# Side-chain replacements in a nanobody against a thioesterase domain-containing protein

The target is a thioesterase domain-containing protein, possibly a single domain of it: MIHTVHTVRVRYGETDPMKYVYYGNYAEYFEVARVELFRSIGIAYDEIENRGIWLLVSEYHTKYLKPARYDEVLEIHTFIKKLPDGVRIIFDYEIYNPKGEKITEASTTLFFLNAKTGRIMPCSDFLLDLMKPYF

The starting binder is a nanobody, numbered sequentially along its chain: QVQLVESGGGLVQPGGSLRLSCVASGFTLSTYGANWFRQAPGKEREFVAGVYAVGGITYYADSVKGRFTVSRDDAKNTVYLQMNSLKPEDTGVYYCKRRGSGIDGELWGQGTQVTVSS

Modelled complex:
Amino acid sequence: MIHTVHTVRVRYGETDPMKYVYYGNYAEYFEVARVELFRSIGIAYDEIENRGIWLLVSEYHTKYLKPARYDEVLEIHTFIKKLPDGVRIIFDYEIYNPKGEKITEASTTLFFLNAKTGRIMPCSDFLLDLMKPYF
Amino acid sequence: QVQLVESGGGLVQPGGSLRLSCVASGFTLSTYGANWFRQAPGKEREFVAGVYAVGGITYYADSVKGRFTVSRDDAKNTVYLQMNSLKPEDTGVYYCKRRGSGIDGELWGQGTQVTVSS
């Protein structure tokens, strides 16, 4: 599997009047997580797009277990557990707080789109070749 | 198989010092980071200190801040807890826990006993 870890320091503007991270801001943390995962296997996200491959989110599932607060440093674990075998790729996420508590579990399902034709396509051989060494 | 093994516990007088070790096998501990927890008899486990996978970021419970130091030696796949100025309230079983579940779920060590008394 592919496993990466990155950190996010919670910003004041990411919190709501209850002083917790607003649930909608987690999607942005996971977008960064996907970008960092691709960098860890040797490709910048905009290079994927420059090759005519678009990734569109079709499903987003999140389980919020505990809140996060301003200035906490969150540790985000990101996984690709299965090599893509079709038109979809699944990312799994776990967020840990300073005390080592898991505060969030999530997943995103994305599909591959050919930017030139606008059609759904299987995962390209280029991306598969980058991922295969981890499987 | 993956495991964590704690060592370095023992009996020490108030004001003394101990150094705990947590050795990982079957995975690379530095890619996960680690936390130390402790449990006194009849109480719940409580967080003591931890080190993140990324950037060597460390965190401490208020009750141990300034007295305890967590560190890691990635070459030895080991995390340490240096405990100084020990108090009777520090008595308990000290557990090492991996940050993150991985494929194999939560991972705890067996614990090492620390007893602070005269």
């Amino acid at each position: 599997m592919i496993h990466t870890v990155h950190t996010v320091r919670v910003r004041y503007g990411e919190t709501d009047p209850m002083k917790y991270v607003y649930y909608g801001n987690y999607a942005e943390y996971f977008e960064v997580a996907r970008v960092e995962l691709f960098r860890s296997i040797g490709i910048a996200y905009d290079e994927i797009e420059n090759r005519g491959i678009w990734l569109l989110v079709s499903e987003y599932h999140t389980k919020y277990l505990k809140p996060a607060r301003y200035d906490e440093v969150l540790e985000i674990h990101t996984f690709i557990k299965k090599l893509p075998d079709g038109v979809r790729i699944i990312f799994d996420y776990e967020i840990y707080n300073p005390k080592g508590e898991k505060i969030t579990e999530a997943s995103t399902t994305l599909f591959f789109l050919n930017a030139k034709t606008g059609r759904i396509m299987p995962c390209s051989d280029f991306l598969l070749d980058l991922m295969k060494p981890y499987f | 198989q993956v495991q964590l093994v704690e060592s370095g516990g023992g009996l020490v007088q108030p004001g003394g010092s101990l150094r705990l070790s947590c050795v990982a096998s079957g995975f690379t501990l530095s890619t996960y980071g680690a936390n130390w927890f402790r449990q006194a008899p009849g109480k719940e486990r409580e967080f003591v200190a931890g080190v993140y996978a990324v950037g060597g970021i460390t965190y401490y419970a208020d009750s141990v801040k300034g007295r305890f130091t967590v560190s890691r030696d990635d070459a030895k796949n080991t995390v340490y807890l240096q405990m100084n100025s020990l108090k009777p309230e520090d008595t308990g079983v000290y557990y090492c826990k991996r940050r993150g579940s991985g494929i194999d779920g939560e991972l705890w060590g067996q614990g090492t006993q620390v007893t602070v008394s005269s």

All structures and effects on binding described here are computed predictions, not measurements.

1. The binder receives alanine in place of Tyr52 and glycine in place of Ser101, a pair predicted to weaken the interaction greatly. Tyr52, in the CDR2 loop, lies against target Val73, Glu75 and Pro98 and hydrogen-bonds to the Val73 backbone. Ser101, in CDR3, hydrogen-bonds to target Glu94 and Tyr96. Both replacements remove interacting atoms, and the variant has no reliable bound model. Neither can be blamed separately, and the starting design remains the running best.

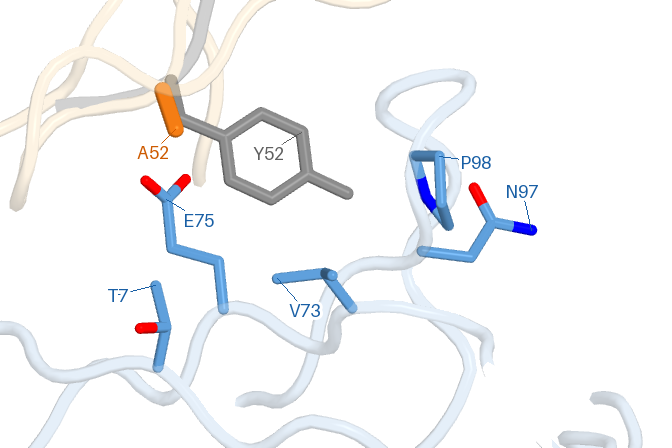
Alanine in place of Tyr52 near target Val73, Glu75 and Pro98, with the old side chain gray, the new one orange and target residues blue. Here and below, any dashes link polar atoms that lie close in one sampled model; a bond that most other predictions lack is treated as absent in the text.

2. Applied to this binder, isoleucine in place of Tyr52 with threonine in place of Val54 is predicted to be highly detrimental. Val54, also in CDR2, rests on target Val5 and Thr7. Threonine puts a hydroxyl into that contact, while isoleucine exchanges the flat ring at position 52 for a shorter, branched group. Either could explain why the binder can no longer be placed with confidence.

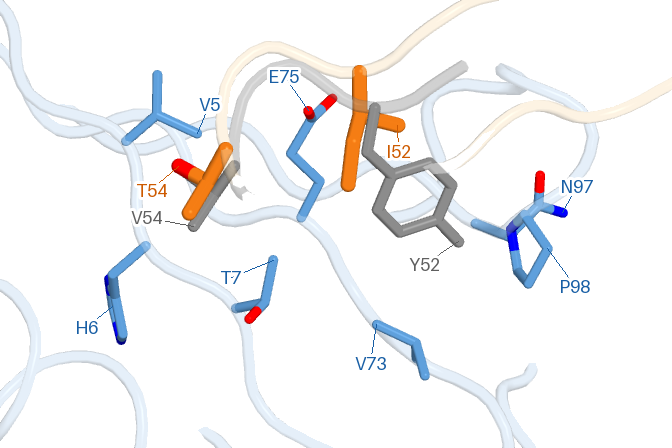
Isoleucine in place of Tyr52 and threonine in place of Val54, near target Val5, Thr7, Val73 and Glu75.

3. Asparagine in place of Tyr52 is strongly unfavorable for predicted binding. No dependable complex emerges, and this time the change at position 52 stands alone. A small polar amide probably cannot cover target Val73 and Pro98 as the ring does.

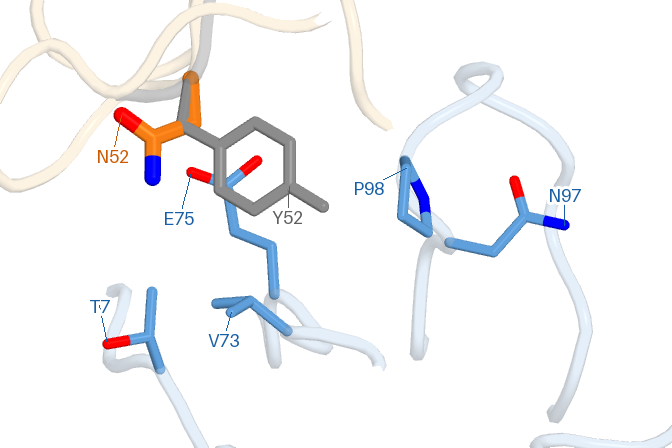
Asparagine in place of Tyr52, laid onto the earlier design's pose beside target Val73, Glu75 and Pro98.

4. With asparagine in place of Lys97, predicted affinity falls sharply. This binder lysine, at the base of CDR3, only grazes target Gly100, yet the variant has no convincing bound arrangement. So slight a contact does not explain the loss.

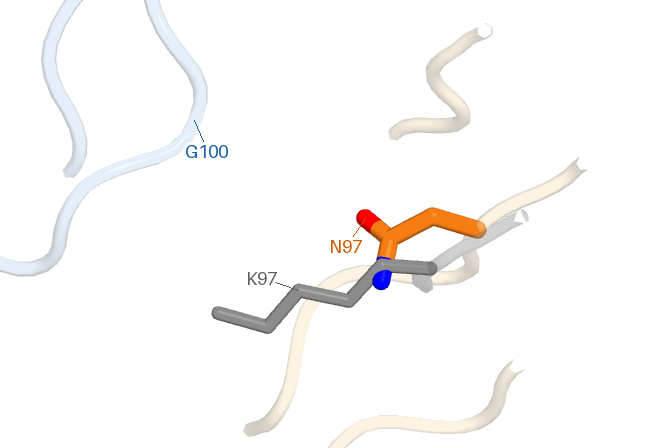
Asparagine in place of Lys97, near target Gly100.

5. Once phenylalanine is put in place of Tyr52, the modelled interaction stays much as in the running best. The ring still meets target Val73, Glu75 and Pro98 and now reaches Thr7, although the hydrogen bond to the Val73 backbone goes with the hydroxyl. This suggests that nonpolar coverage matters more here than that bond. With no clear gain, the binder keeps tyrosine.

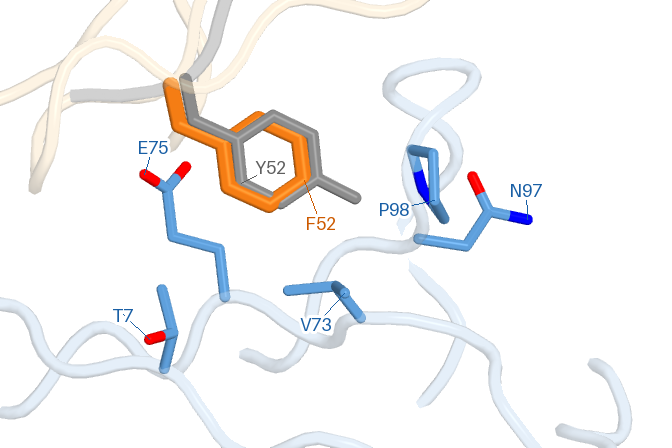
Phenylalanine in place of Tyr52, near target Thr7, Val73, Glu75 and Pro98.

6. Threonine in place of Tyr52, together with proline in place of Lys97, is expected to weaken the interaction severely. The model is too uncertain to assign new contacts. Threonine offers target Val73 and Pro98 little surface, and proline may distort the base of CDR3, but their effects cannot be separated.

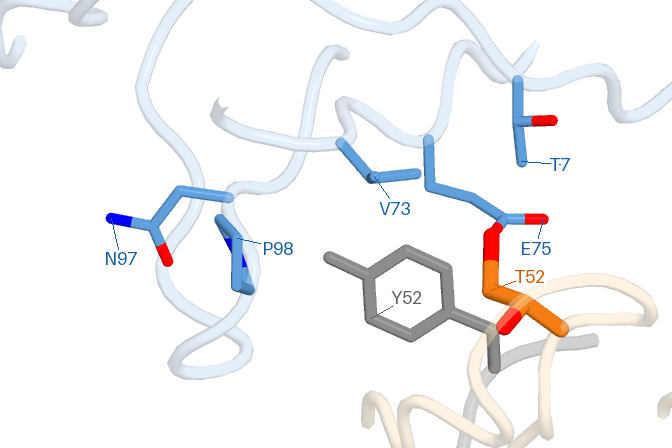
Threonine in place of Tyr52, near target Val73, Glu75 and Pro98.

7. In this binder, valine in place of Ile57 is predicted to benefit binding. The CDR2 isoleucine only brushes target Thr7 and Val73, whereas the smaller valine settles against Val73. Binder Tyr59 gains packing on that same residue and a hydrogen bond to its backbone, and binder Asn35 gains a bond to the backbone of target Pro98. The backbone of binder Ser101 loses its bond to target Glu94. Trimming one carbon may let the loop sit closer. This variant becomes the running best.

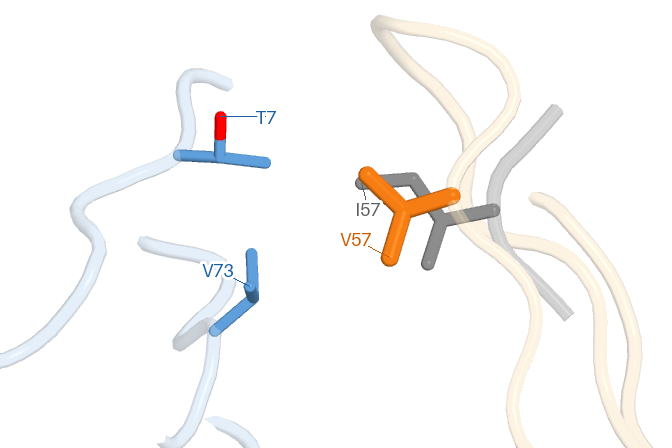
Valine in place of Ile57, near target Thr7 and Val73.

8. Tyrosine in place of Arg99 is very unfavorable for computed binding. Arg99, in the binder's CDR3, forms a salt bridge with target Glu75 and hydrogen-bonds to the backbone of target Asn97 and Pro98. Tyrosine lacks both the positive charge and the spread of hydrogen-bond donors, a likely reason that no credible complex is found.

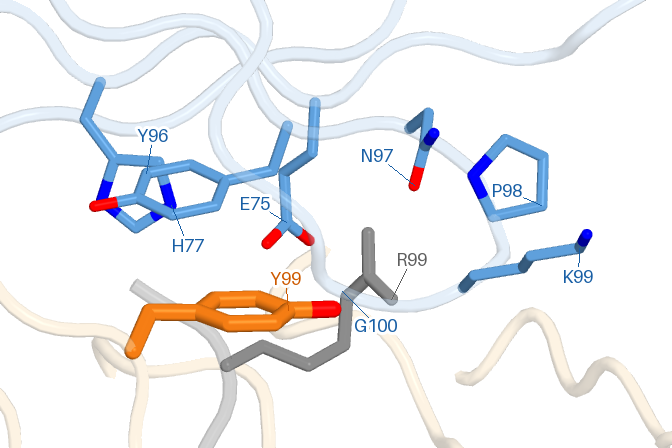
Tyrosine in place of Arg99, near target Glu75, Asn97 and Pro98.

9. With phenylalanine in place of Tyr52, now alongside Val57, predicted affinity goes down. The ring makes the same contacts as in trial 5, but its neighbors change. Binder Val57 leaves target Val73, and binder Tyr59 and Asn35 lose their bonds to the target backbone at Val73 and Pro98, respectively. Binder Ser101 regains its backbone bond to target Glu94. Much of trial 7 is thus undone, suggesting that the hydroxyl supports that arrangement. A replacement that is neutral in one design can carry a cost in another.

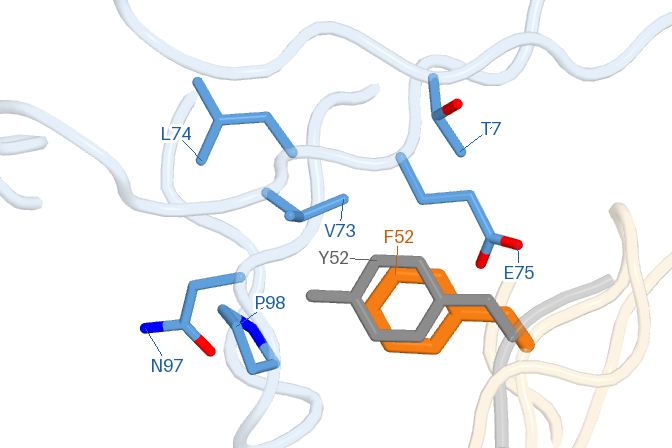
Phenylalanine in place of Tyr52, near target Thr7, Val73, Leu74, Glu75 and Pro98.

10. Once leucine stands in place of Tyr59, the predicted interaction is badly undermined. This CDR2 tyrosine spans target Val73 and Pro98 and hydrogen-bonds to the Val73 backbone. Leucine is hydrophobic but shorter and has no hydroxyl, so it probably cannot do both jobs. Its own contacts remain unresolved.

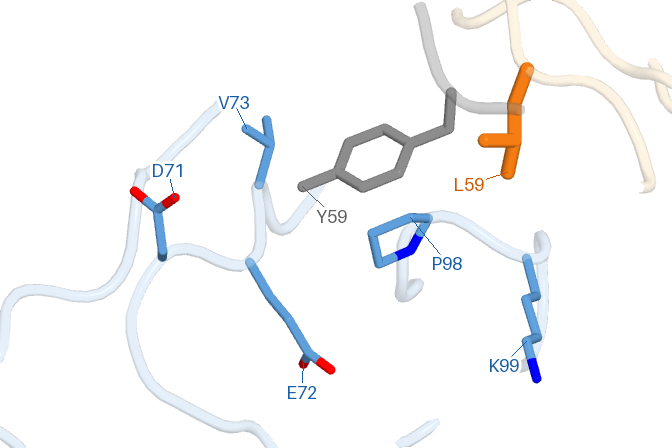
Leucine in place of Tyr59, near target Val73, Pro98 and Lys99.

11. The thing to know about valine in place of Ile103 is that it weakens the modelled interaction. Either side chain at this CDR3 position touches target Met1, so the cost appears indirect. Binder Asn35 loses its bonds to the backbone of target Pro98 and Lys99, and binder Val57 slips off target Val73. New contacts from binder Val54 to target His6 and Glu75, and from binder Gly100 to target Tyr96, apparently do not compensate.

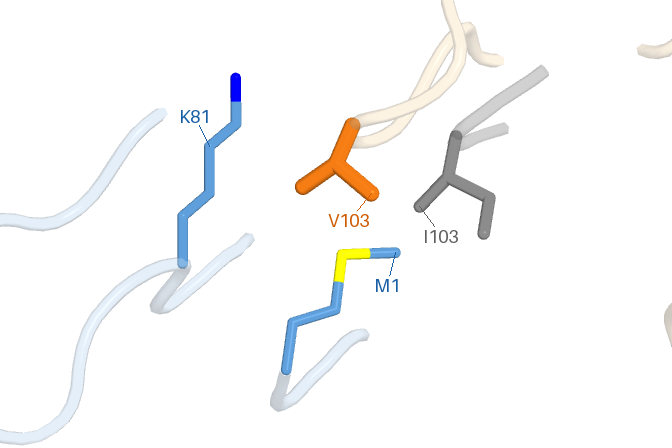
Valine in place of Ile103, near target Met1 and Lys81.

12. Applied to the running best, glycine in place of Arg99 is predicted to be very detrimental. Glycine has no side chain to reach target Glu75 or the backbone of target Asn97 and Pro98, and the binder's placement becomes uncertain. Since bulky tyrosine also fares poorly, arginine's charge and donors seem to matter beyond simply filling space.

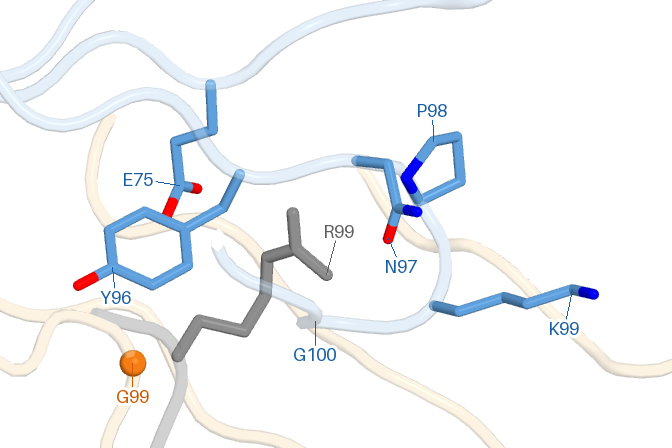
Glycine in place of Arg99, near target Glu75, Asn97 and Pro98.

13. Aspartate in place of Gly55, combined with proline in place of Ser101, is favorable for predicted binding. In CDR2, Gly55 has no lasting target contact, and aspartate only just reaches target Thr7. In CDR3, proline trades serine's hydrogen bonds for packing against target His77, Phe79, Glu94 and Tyr96. Its nonpolar ring plausibly suits this largely aromatic patch and may stiffen the loop. Binder Val54 also gains contact with target His6, while binder Ile103 leaves target Met1. Neither replacement is tested alone, and both pass into the running best.

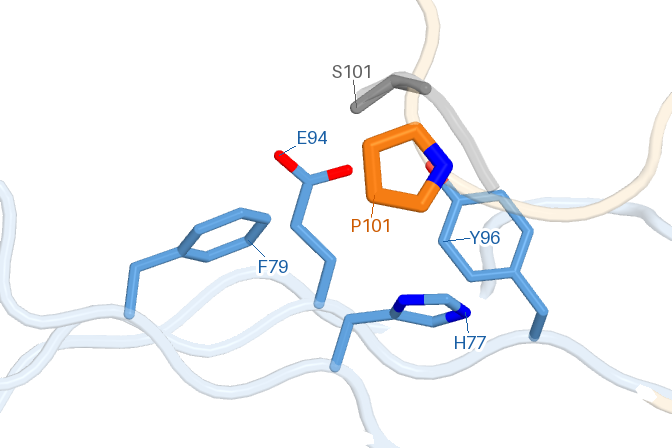
Proline in place of Ser101, near target His77, Phe79, Glu94 and Tyr96.

14. Predicted affinity for the variant with lysine in place of Pro101 drops steeply. Lysine could in principle pair with target Glu94, but no trustworthy complex supports that idea. A long, charged chain probably fits poorly where compact proline meets target His77, Phe79 and Tyr96.

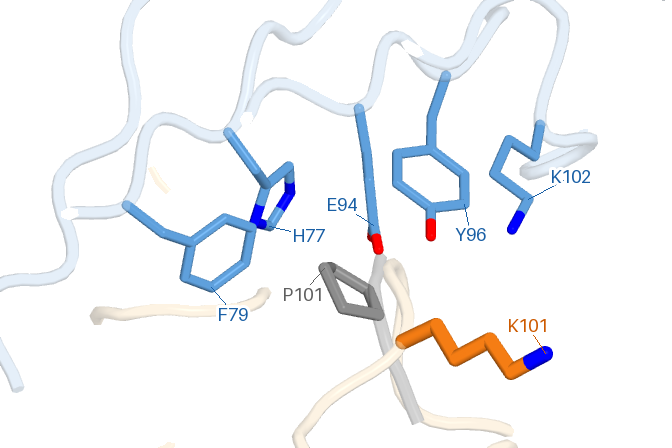
Lysine in place of Pro101, near target His77, Phe79, Glu94, Tyr96 and Lys102.

15. Once arginine is put in place of Pro101, the computed interaction is severely undermined. Again, no well-defined binding mode replaces proline's packing. The site accommodates serine and proline but neither long, basic residue, which points to crowding or perhaps repulsion from nearby target Lys102.

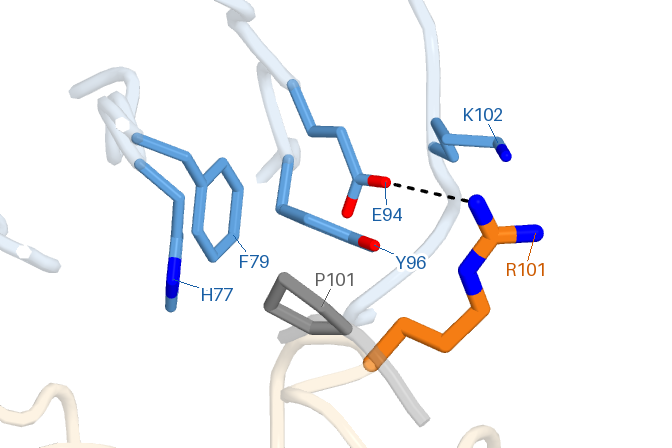
Arginine in place of Pro101, near target His77, Phe79, Glu94, Tyr96 and Lys102.

16. Valine in place of Ala34 is expected to strengthen the interaction. Neither residue at this CDR1 position makes persistent contact with the target, but nearby binder Tyr32 gains packing against target His77. The larger side chain may adjust the loop from within the nanobody, although the contacts do not establish this. Val34 joins the running best.

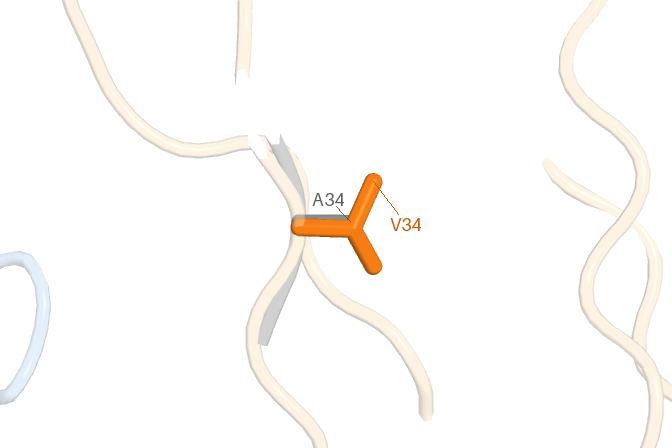
Valine in place of Ala34, with no target residue close enough to be drawn.

17. For this binder, aspartate in place of Tyr52 is predicted to be highly detrimental. The variant cannot be positioned reliably on the target. Aspartate removes the ring that covers target Val73 and Pro98 and would bring a negative charge near target Glu75, both plausible penalties.

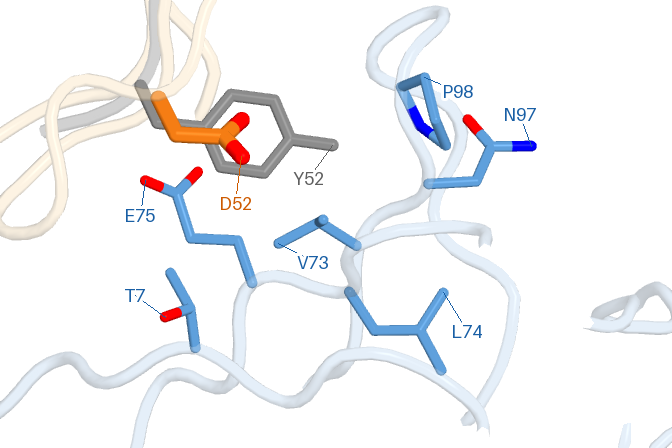
Aspartate in place of Tyr52, laid onto the earlier design's pose beside target Val73, Glu75 and Pro98.

18. Leucine in place of Tyr52 is roughly neutral for predicted binding. Leucine keeps the packing against target Val73 and Glu75 but gives up Pro98 and the bond to the Val73 backbone. Binder Asn35 and Asp55 lose hydrogen bonds to target Pro98 and Thr7, respectively. In apparent compensation, binder Ala53 and Val54 meet target Val5, and binder Tyr59 meets target Lys99. An aromatic ring therefore seems dispensable in this design, but the running best keeps tyrosine.

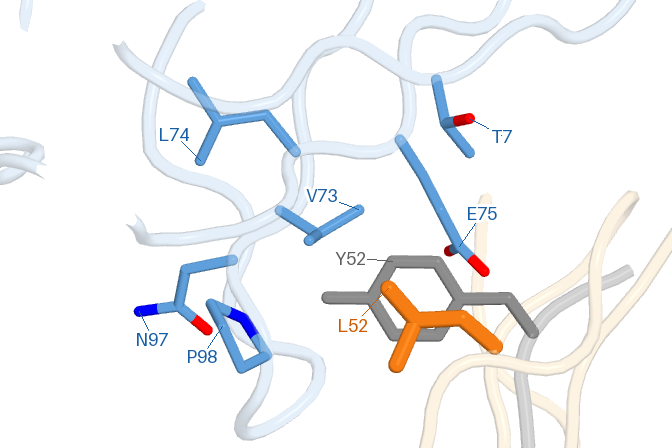
Leucine in place of Tyr52, near target Val73, Glu75 and Pro98.

The best design overall carries Val34, Asp55, Val57 and Pro101. Its interface is modelled with confidence, and its predicted binding is far better than that of the starting nanobody.

Its sequence is: QVQLVESGGGLVQPGGSLRLSCVASGFTLSTYGVNWFRQAPGKEREFVAGVYAVDGVTYYADSVKGRFTVSRDDAKNTVYLQMNSLKPEDTGVYYCKRRGPGIDGELWGQGTQVTVSS

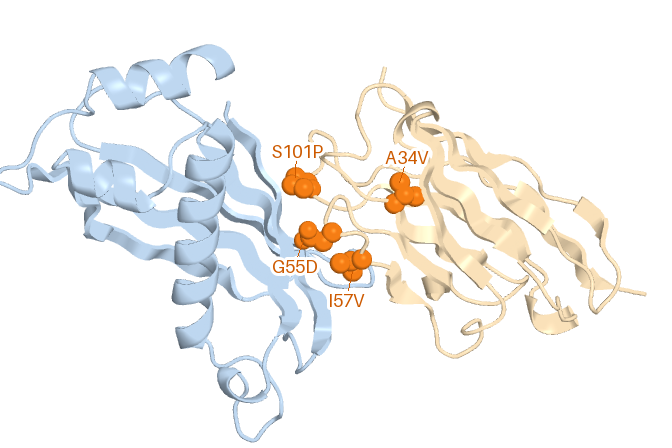
The whole final complex, with the target pale blue, the binder pale orange and side chains that differ from the start as orange spheres.

The predictions favor a binder that covers the target strand bearing Val73 and Glu75 and hydrogen-bonds to the backbone of the target loop from Asn97 to Lys99. Arginine at binder position 99 links these regions through its charge and donors, and binder Asn35 adds bonds to the loop. Binder position 59 favors tyrosine, which both packs and hydrogen-bonds, and position 57 favors valine over isoleucine. Position 52 calls for a sizeable hydrophobic side chain. Tyrosine is the most dependable, while phenylalanine and leucine each match it in one design.

Around this core, the predictions favor compact proline at binder position 101 against the target's aromatic patch, a gain seen only together with Asp55. They also favor binder Val34, Lys97 and Ile103, despite their having little or no direct contact. They argue against small or polar side chains at position 52, long basic ones at 101, leucine at 59, and the loss of arginine at 99.